# Reshaping a minibinder against a MarR-type protein

The target was an HTH marR-type domain-containing protein from the Brucella/Ochrobactrum group, and the starting design was an 82-residue helical minibinder. Every structure and binding outcome here was predicted by computer, and none was measured in an assay.

Target sequence: MTDIDYQVLAEWRYRSRRFMSFSATAAEAEGLPPQQHQALLAIKASGPDKLMTVSTLAERLVVAPHTATELTGRLVAAGLVARVVDLADRRRHTLELTIEAEHILERLSPVHLAEIRELAPKFIDVLIKLNKMANEPE

Starting design: SEAERLRDEAIRLVRREIVVTPDQAEDVATFKTRLVENIEAGNKELARAFLNVAARFLERKGAEENAEALAILREMERRYLQ

This is the structural model for those sequences.
């Protein structure tokens, strides 16, 4: 490990933290805790042809199953998510966004995409430094 | 031109008048920077998106306390970002 290796690791974590902080601040404009925003995005990204269950949500958010269950309950109570009975398996419910949640994502997603585009060169620079170090002679 | 003058006035007012809280100051400054950058570049749709997030944020933090900043943002939206 060199000083440059530590600088790369720290920069990657710093830029990631800055994006997540930006995202949390943007979500606060909608009164939305960051984890709820992340859940809405995960459900939206699953698309109309894929089953989004509470179990899949837990996996996508990297949280314990009981955490995803509690989060889903809060989103339903807030009018942002609906549980829909799967006609092929009535014991299974899928998660769908409400119109209000769709509108929240429409307001938040453009600024998130713009910020990702602003950060992309900085992440690319870090990866280039790593690649140059791997290819240089000892 | 009149459009360029209004744009420059809007940029100046955003930089001066949007108040940040200590615990979120860097993130709010980022929103101000992105708003200014998109106004300068003529990207009205993105500028409106950043303006709307900033306005909603200020409203939730305290609409009365942020009334001047909100009035400036709404005036700029009306005049420049329609």
């Amino acid at each position: 490990m060199t000083d440059i290796d530590y600088q790369v690791l720290a920069e990657w974590r710093y830029r990631s933290r800055r994006f997540m902080s930006f995202s949390a601040t943007a979500a606060e404009a909608e009164g939305l805790p960051p984890q709820q925003h992340q859940a809405l995005l995960a459900i939206k990204a699953s698309g109309p042809d894929k089953l989004m269950t509470v179990s899949t949500l837990a996996e996508r958010l990297v949280v314990a199953p009981h955490t995803a269950t509690e989060l889903t309950g809060r989103l339903v109570a807030a009018g942002l998510v609906a549980r829909v009975v799967d006609l092929a398996d009535r014991r299974r419910h899928t998660l769908e966004l409400t119109i209000e949640a769709e509108h929240i994502l429409e307001r938040l997603s453009p600024v998130h995409l713009a910020e990702i585009r602003e950060l992309a060169p900085k992440f690319i620079d870090v990866l280039i430094k790593l690649n140059k170090m791997a290819n240089e002679p000892e | 031109s009149e459009a360029e003058r209004l744009r420059d006035e809007a940029i100046r007012l955003v930089r001066r008048e949007i108040v940040v809280t200590p615990d979120q100051a860097e993130d709010v400054a980022t929103f101000k920077t992105r708003l200014v950058e998109n106004i300068e570049a003529g990207n009205k749709e993105l500028a409106r998106a950043f303006l709307n997030v900033a306005a909603r944020f200020l409203e939730r933090k305290g609409a009365e306390e942020n009334a001047e900043a909100l009035a400036i943002l709404r005036e700029m939206e009306r005049r420049y970002l329609q």

The binder rested its second and third helices against a mostly helical patch of the target. Binder residues T30, F31, L46, F50, V53 and F57 covered a largely nonpolar surface formed by target F22, T25, A26, A29, P110, V111 and A114. Alongside them, binder D27 hydrogen-bonded to target S21 and T25. Salt bridges joined binder E26, R34, R56 and K61 to target R18, E115, E30 and E28, respectively.

A script chose the substitutions, all of them in the binder. Each variant was built on the best design so far, the incumbent, and compared with it.

1. Introducing E26D, R56Y and R60L was predicted to lower binding sharply. Binder E26 and R56 had paired with target R18 and E30, while R60 had hydrogen-bonded to the backbone of target E28. The variant could not be placed reliably. Disturbing so much polar chemistry may explain that, but no single substitution could be blamed.

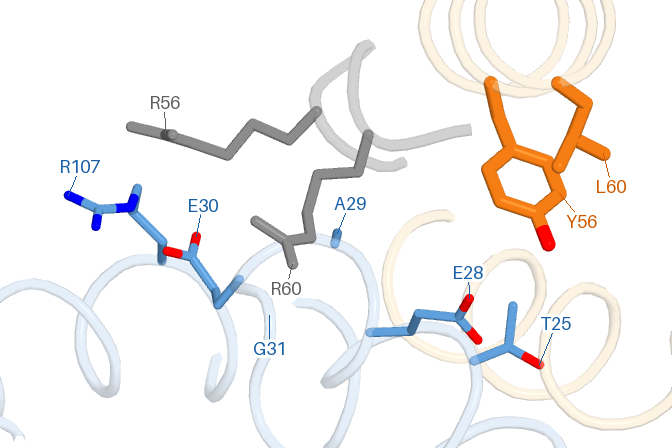
R60L and R56Y are overlaid on the earlier pose near target E28, A29, E30 and R107, with old side chains gray, new ones orange and target residues blue. Dashes in these pictures mark polar contacts in a single prediction; only those that persist from model to model count as bonds in the text.

2. Taken together, D27S, R34S and R56L appeared to strongly disfavor modelled binding. They shortened the side chain facing target S21 and T25 and removed the arginines paired with target E115 and E30. No dependable pose emerged, perhaps because those charges had helped orient the binder.

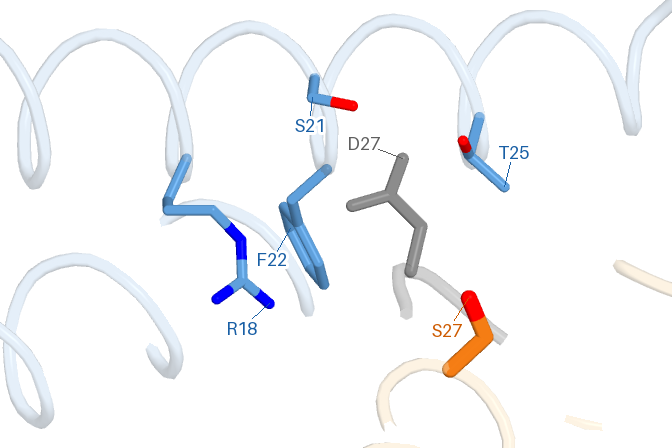
D27S is overlaid on the earlier pose beside target R18, S21, F22 and T25.

3. Against the incumbent, E26K, R60L and K61A likely lost heavily on predicted binding. E26K put a positive charge where an acid had met target R18, and the other substitutions removed polar partners of target E28. Repulsion and lost pairing were plausible causes, though the new pose was too uncertain to tell.

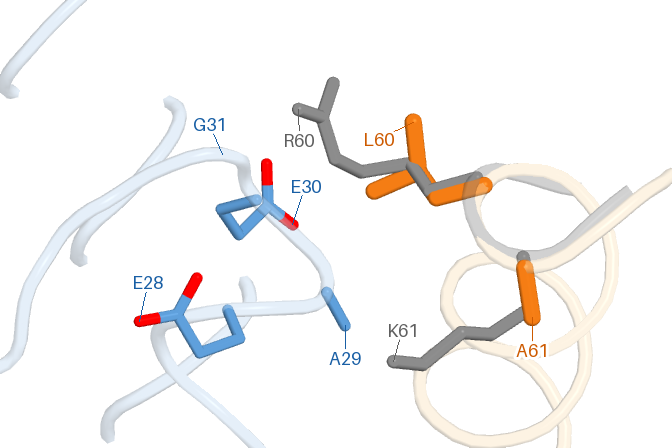
R60L and K61A are shown with target E28, A29, E30 and G31.

4. Introducing V53K was expected to weaken binding greatly. The valine had nestled against target A26 and V111, and the variant found no convincing pose. Burying a charge without a partner is costly, so lysine was probably a poor match for this nonpolar spot.

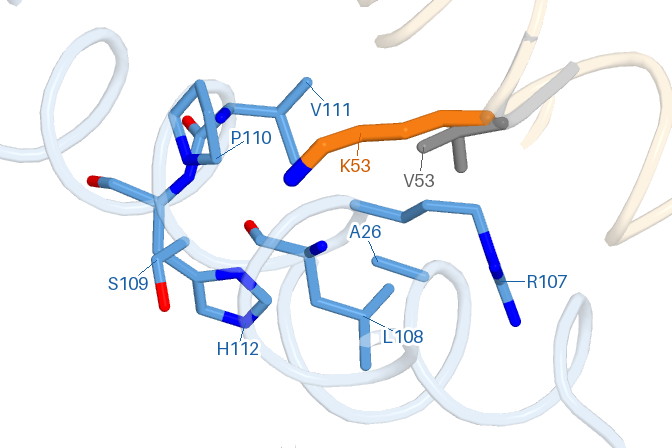
V53K is superimposed on the earlier pose near target A26, L108 and V111.

5. Taken on its own, I18T appeared to strongly favor predicted binding, and the variant became the incumbent. Neither side chain at this loop position made lasting contact with the target, although binder D27 gained packing against target F22. The smaller, more polar threonine may have helped indirectly, through the loop's shape.

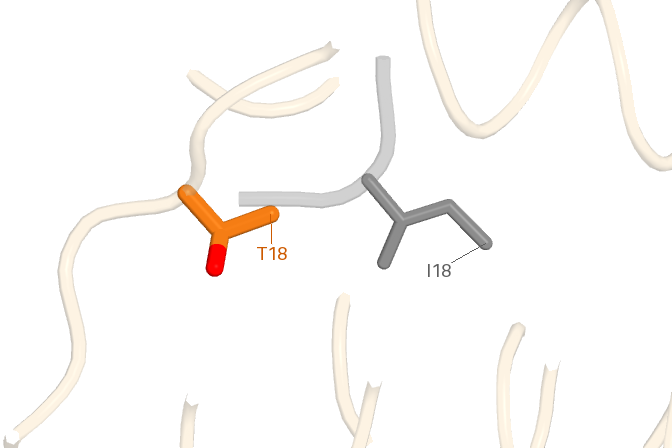
I18T is shown with the old binder laid onto the new pose.

6. Against the incumbent, D27L likely lost by a wide margin on computed binding. This helix 2 aspartate had paired with target R18 and hydrogen-bonded to target S21, T25 and the F22 backbone. Leucine, whose side chain can do neither, merely rested on T25. Binder Q24 also lost its hydrogen bond to target E28, and binder E26 its packing against R18.

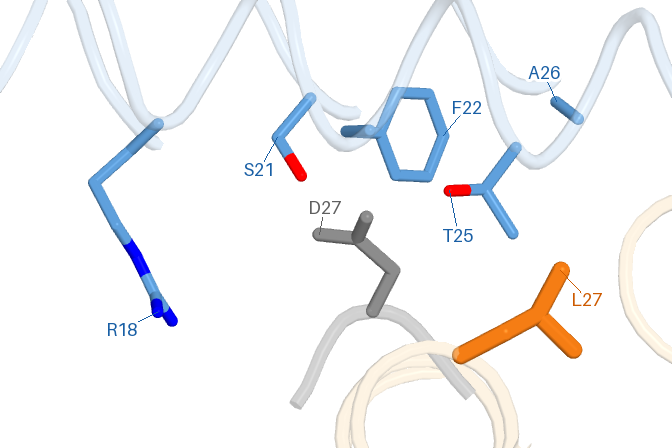
D27L is shown among target R18, S21, F22, T25 and A26.

7. Introducing F31M was predicted to raise binding, and it was carried forward. Methionine touched target F22, T25 and A26 just as phenylalanine had, and binder D23 gained a salt bridge to target R18. A flexible nonpolar chain may have fitted this patch more comfortably than a rigid ring.

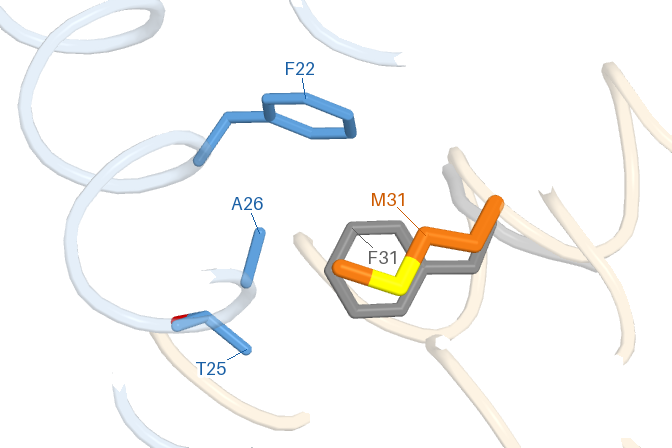
F31M faces target F22, T25 and A26.

8. As a group, A3L, A10M and E17Q appeared to favor modelled binding, and all were kept. The first two sat in helix 1 and the third in the following loop. None held a contact with the target before or after, so the interface did not explain the gain.

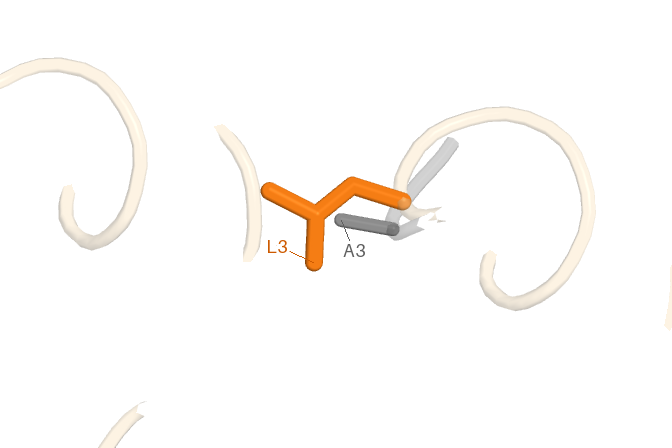
A3L is shown with no target residue close enough to draw.

9. Against the incumbent, A49L likely lost badly on predicted binding. The helix 3 alanine had only grazed target V111, and leucine found no stable contact. The pose shifted, and binder R56 lost its salt bridge to target E30, suggesting that the original arrangement had no room for the extra bulk.

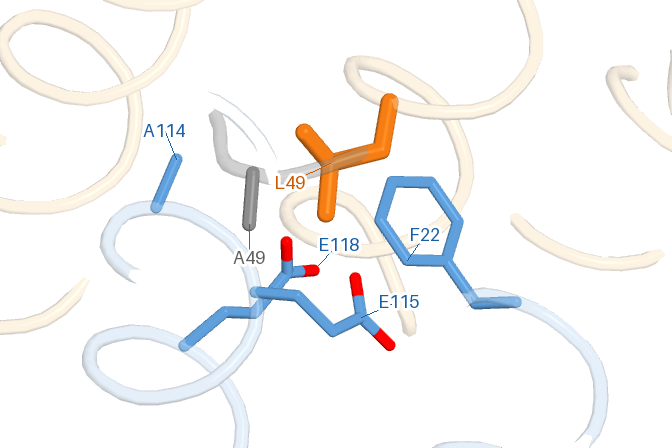
A49L is shown with target F22, A114, E115 and E118, the old binder laid onto the new pose.

10. Introducing D27E was predicted to cut binding steeply. Glutamate kept the salt bridge to target R18 and the hydrogen bond to target S21, but not the one to T25. Binder D23 also lost its pairing with R18. Since the charge was unchanged, the added length was the probable problem.

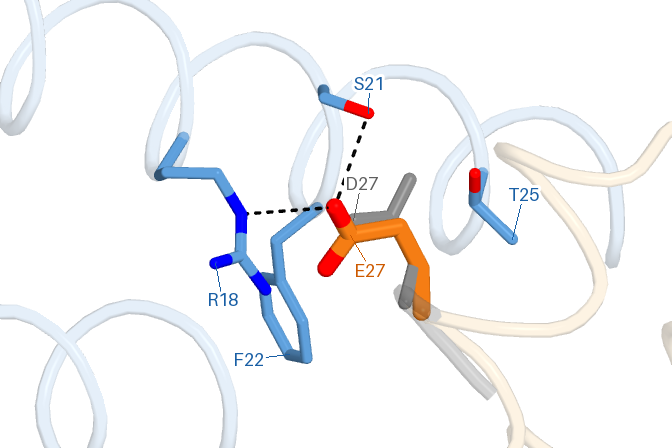
D27E sits beside target R18, S21, F22 and T25.

11. Taken together, M31F, N38L and V53T appeared to disfavor computed binding. Phenylalanine kept methionine's partners but undid an earlier gain, and binder position 38 stayed out of contact. The more polar threonine retained target A26 while losing target V111. Either M31F or V53T could have contributed, despite a new hydrogen bond from binder D27 to the target F22 backbone.

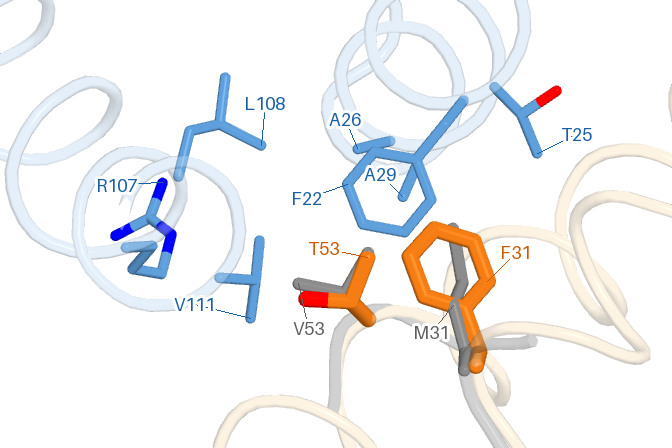
M31F and V53T are shown near target F22, T25, A26 and V111.

12. Against the incumbent, V19N, N43D and N52D likely tied on predicted binding, and they were not adopted. Binder positions 19 and 43 lay in loops and position 52 in helix 3. None engaged the target steadily in either form.

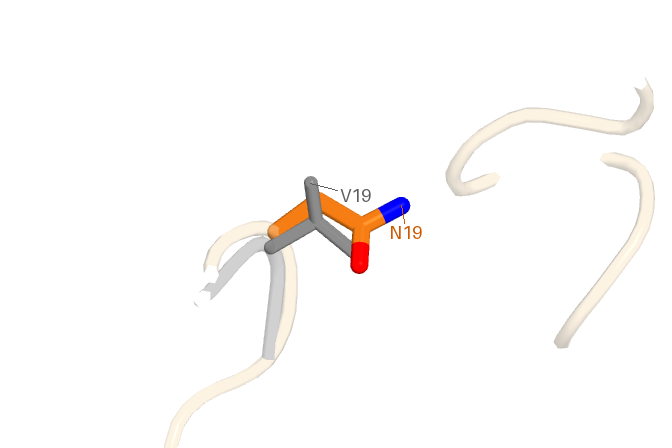
V19N is shown with no target residue in range.

13. Introducing E9R, K32A and N43D was expected to raise binding, and this variant took over as incumbent. These positions, in helix 1, helix 2 and a loop, had no persistent target contacts, but binder D27 gained a hydrogen bond to the target F22 backbone. The benefit was presumably indirect and could not be assigned to one substitution.

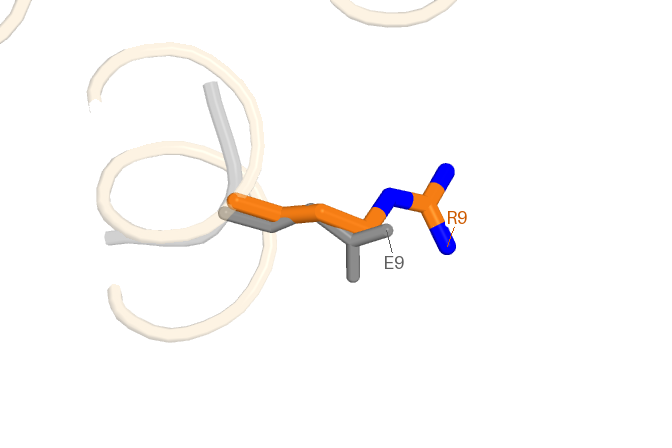
E9R is shown with no target residue near enough to include.

14. As a set, M31F, L46A and F50M appeared to strongly disfavor modelled binding. Binder position 31 kept its partners, but alanine gave up leucine's hold on target P110 and A114. Methionine at 50 retained target V111 while losing F22 and A114. Thinner nonpolar packing from helix 3 was a likely contributor.

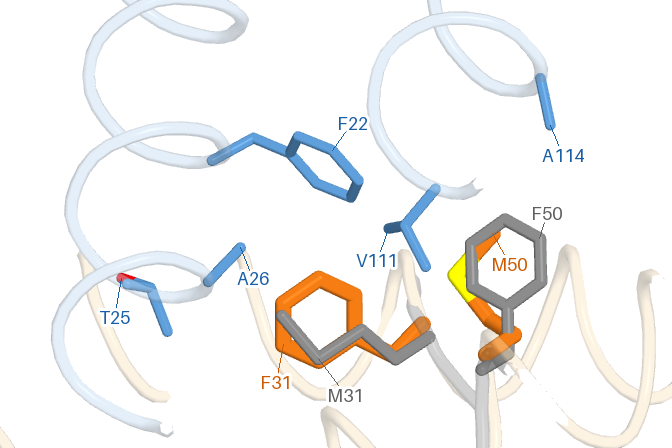
M31F and F50M are shown with target F22, T25, A26, V111 and A114.

15. Against the incumbent, D23A, Q24E and F50V likely lost on predicted binding. Alanine removed a salt bridge, by then with target R17, and glutamate lost glutamine's hydrogen bond to target E28. Valine reached target V111 but not F22 or A114. Binder V53 also slipped off V111, and binder R60 replaced K61 as the salt-bridge partner of E28. These effects could not be separated.

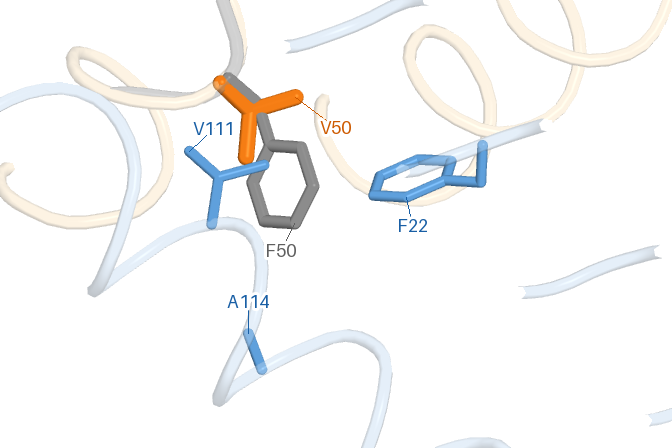
F50V is shown with target F22, V111 and A114.

16. Introducing E37Q was predicted to leave binding about the same, so the incumbent stayed. The helix 2 glutamate had sat near the like charge of target E118, which neutral glutamine only brushed. Binder R60 meanwhile lost its packing against target E30. Any relief from repulsion was apparently small or offset.

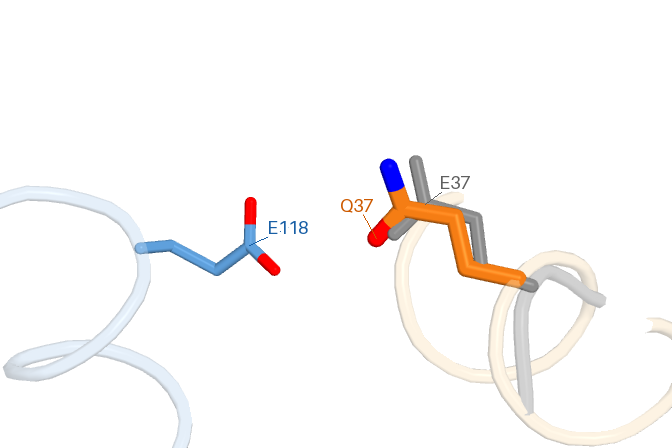
E37Q is shown beside target E118.

17. Taken on its own, Q24P appeared to disfavor computed binding. Glutamine, early in helix 2, had hydrogen-bonded to target E28, whereas proline just skimmed target T25. Binder R60 again came away from target E30. Proline cannot donate a hydrogen bond, which may account for the decline.

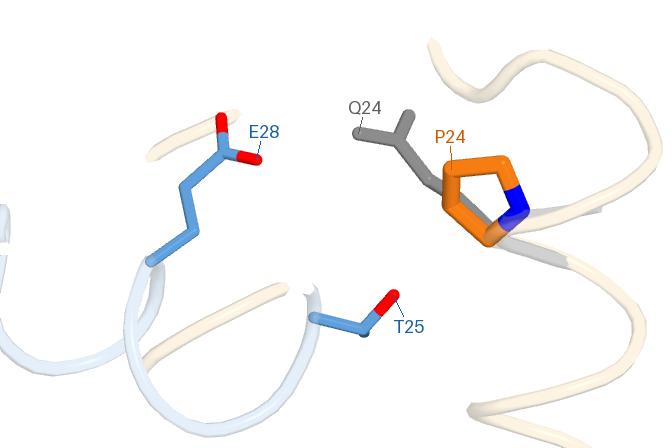
Q24P is shown near target T25 and E28.

18. Against the incumbent, E26D, D27S and N38L likely lost on modelled binding. Binder position 26 hardly reached target R18 in either form, and position 38 remained out of contact. Serine hydrogen-bonded to target T25 and the backbone of S21 and F22, but lost aspartate's packing against S21 and F22. It seemed only a partial replacement, though it was not tested alone.

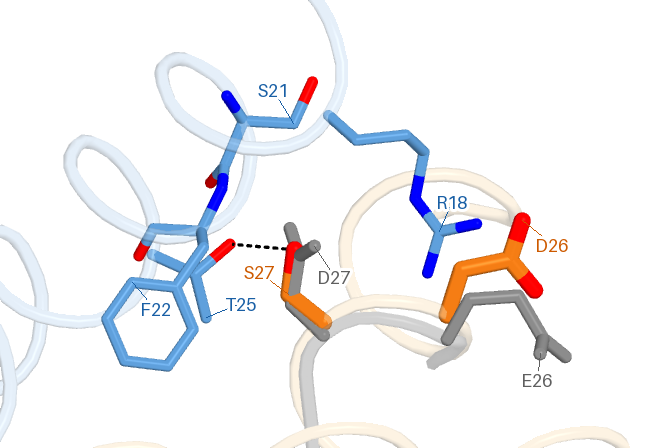
D27S and E26D are shown with target R18, S21, F22 and T25.

19. Introducing T30W was predicted to lower binding. Tryptophan kept threonine's contact with target F22 and added packing and a hydrogen bond with target E115, while binder R34 gained a salt bridge to target E118. However, binder D27 lost its packing and backbone hydrogen bond with F22. The large ring may have disturbed more valuable contacts than it created.

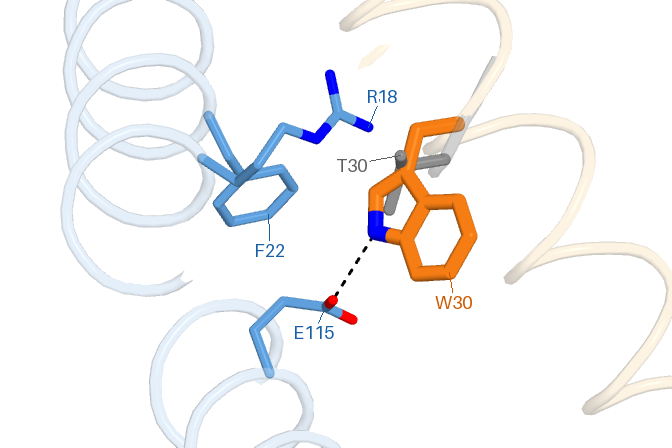
T30W is shown among target R18, F22 and E115.

The best design overall was variant 13, which carried A3L, E9R, A10M, E17Q, I18T, F31M, K32A and N43D. Its interface was modelled with confidence, and its predicted binding was far better than that of the starting design. Of its substitutions, only F31M was in steady contact with the target.

Final design: SELERLRDRMIRLVRRQTVVTPDQAEDVATMATRLVENIEAGDKELARAFLNVAARFLERKGAEENAEALAILREMERRYLQ

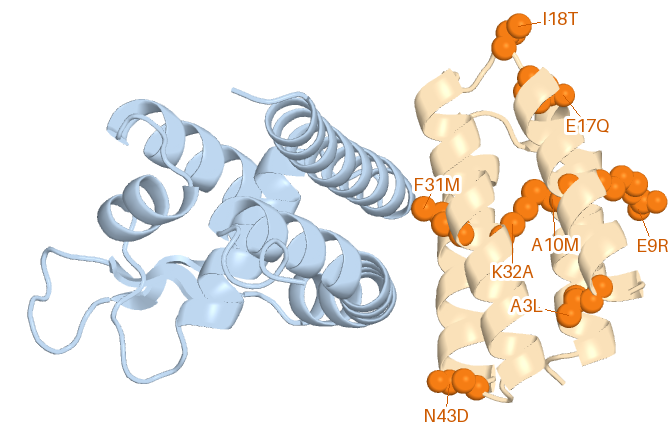
The final complex is shown with the target pale blue, the binder pale orange and the side chains that differ from the start as orange spheres.

For this target, the predictions favored a nonpolar center with closely fitted polar contacts around it. On the binder, that meant methionine at 31 against target F22, T25 and A26, and valine at 53 against target A26 and V111. Large nonpolar side chains at 46 and 50, covering target F22, P110, V111 and A114, also seemed useful, although they were changed only in combinations.

Among polar positions, the predictions favored aspartate at binder position 27, apparently for its short reach and hydrogen bonding to target S21 and T25, and a donor such as glutamine at 24 for target E28. The final model also had salt bridges from binder D23, R34, R56 and K61 to target R17, E115, E30 and E28, none tested in isolation.

The predictions argued against a charge at binder position 53, extra bulk at 30 or 49, a longer or nonpolar side chain at 27, and removing several charged contacts at once. They also rewarded some changes away from the interface, most clearly threonine at binder position 18.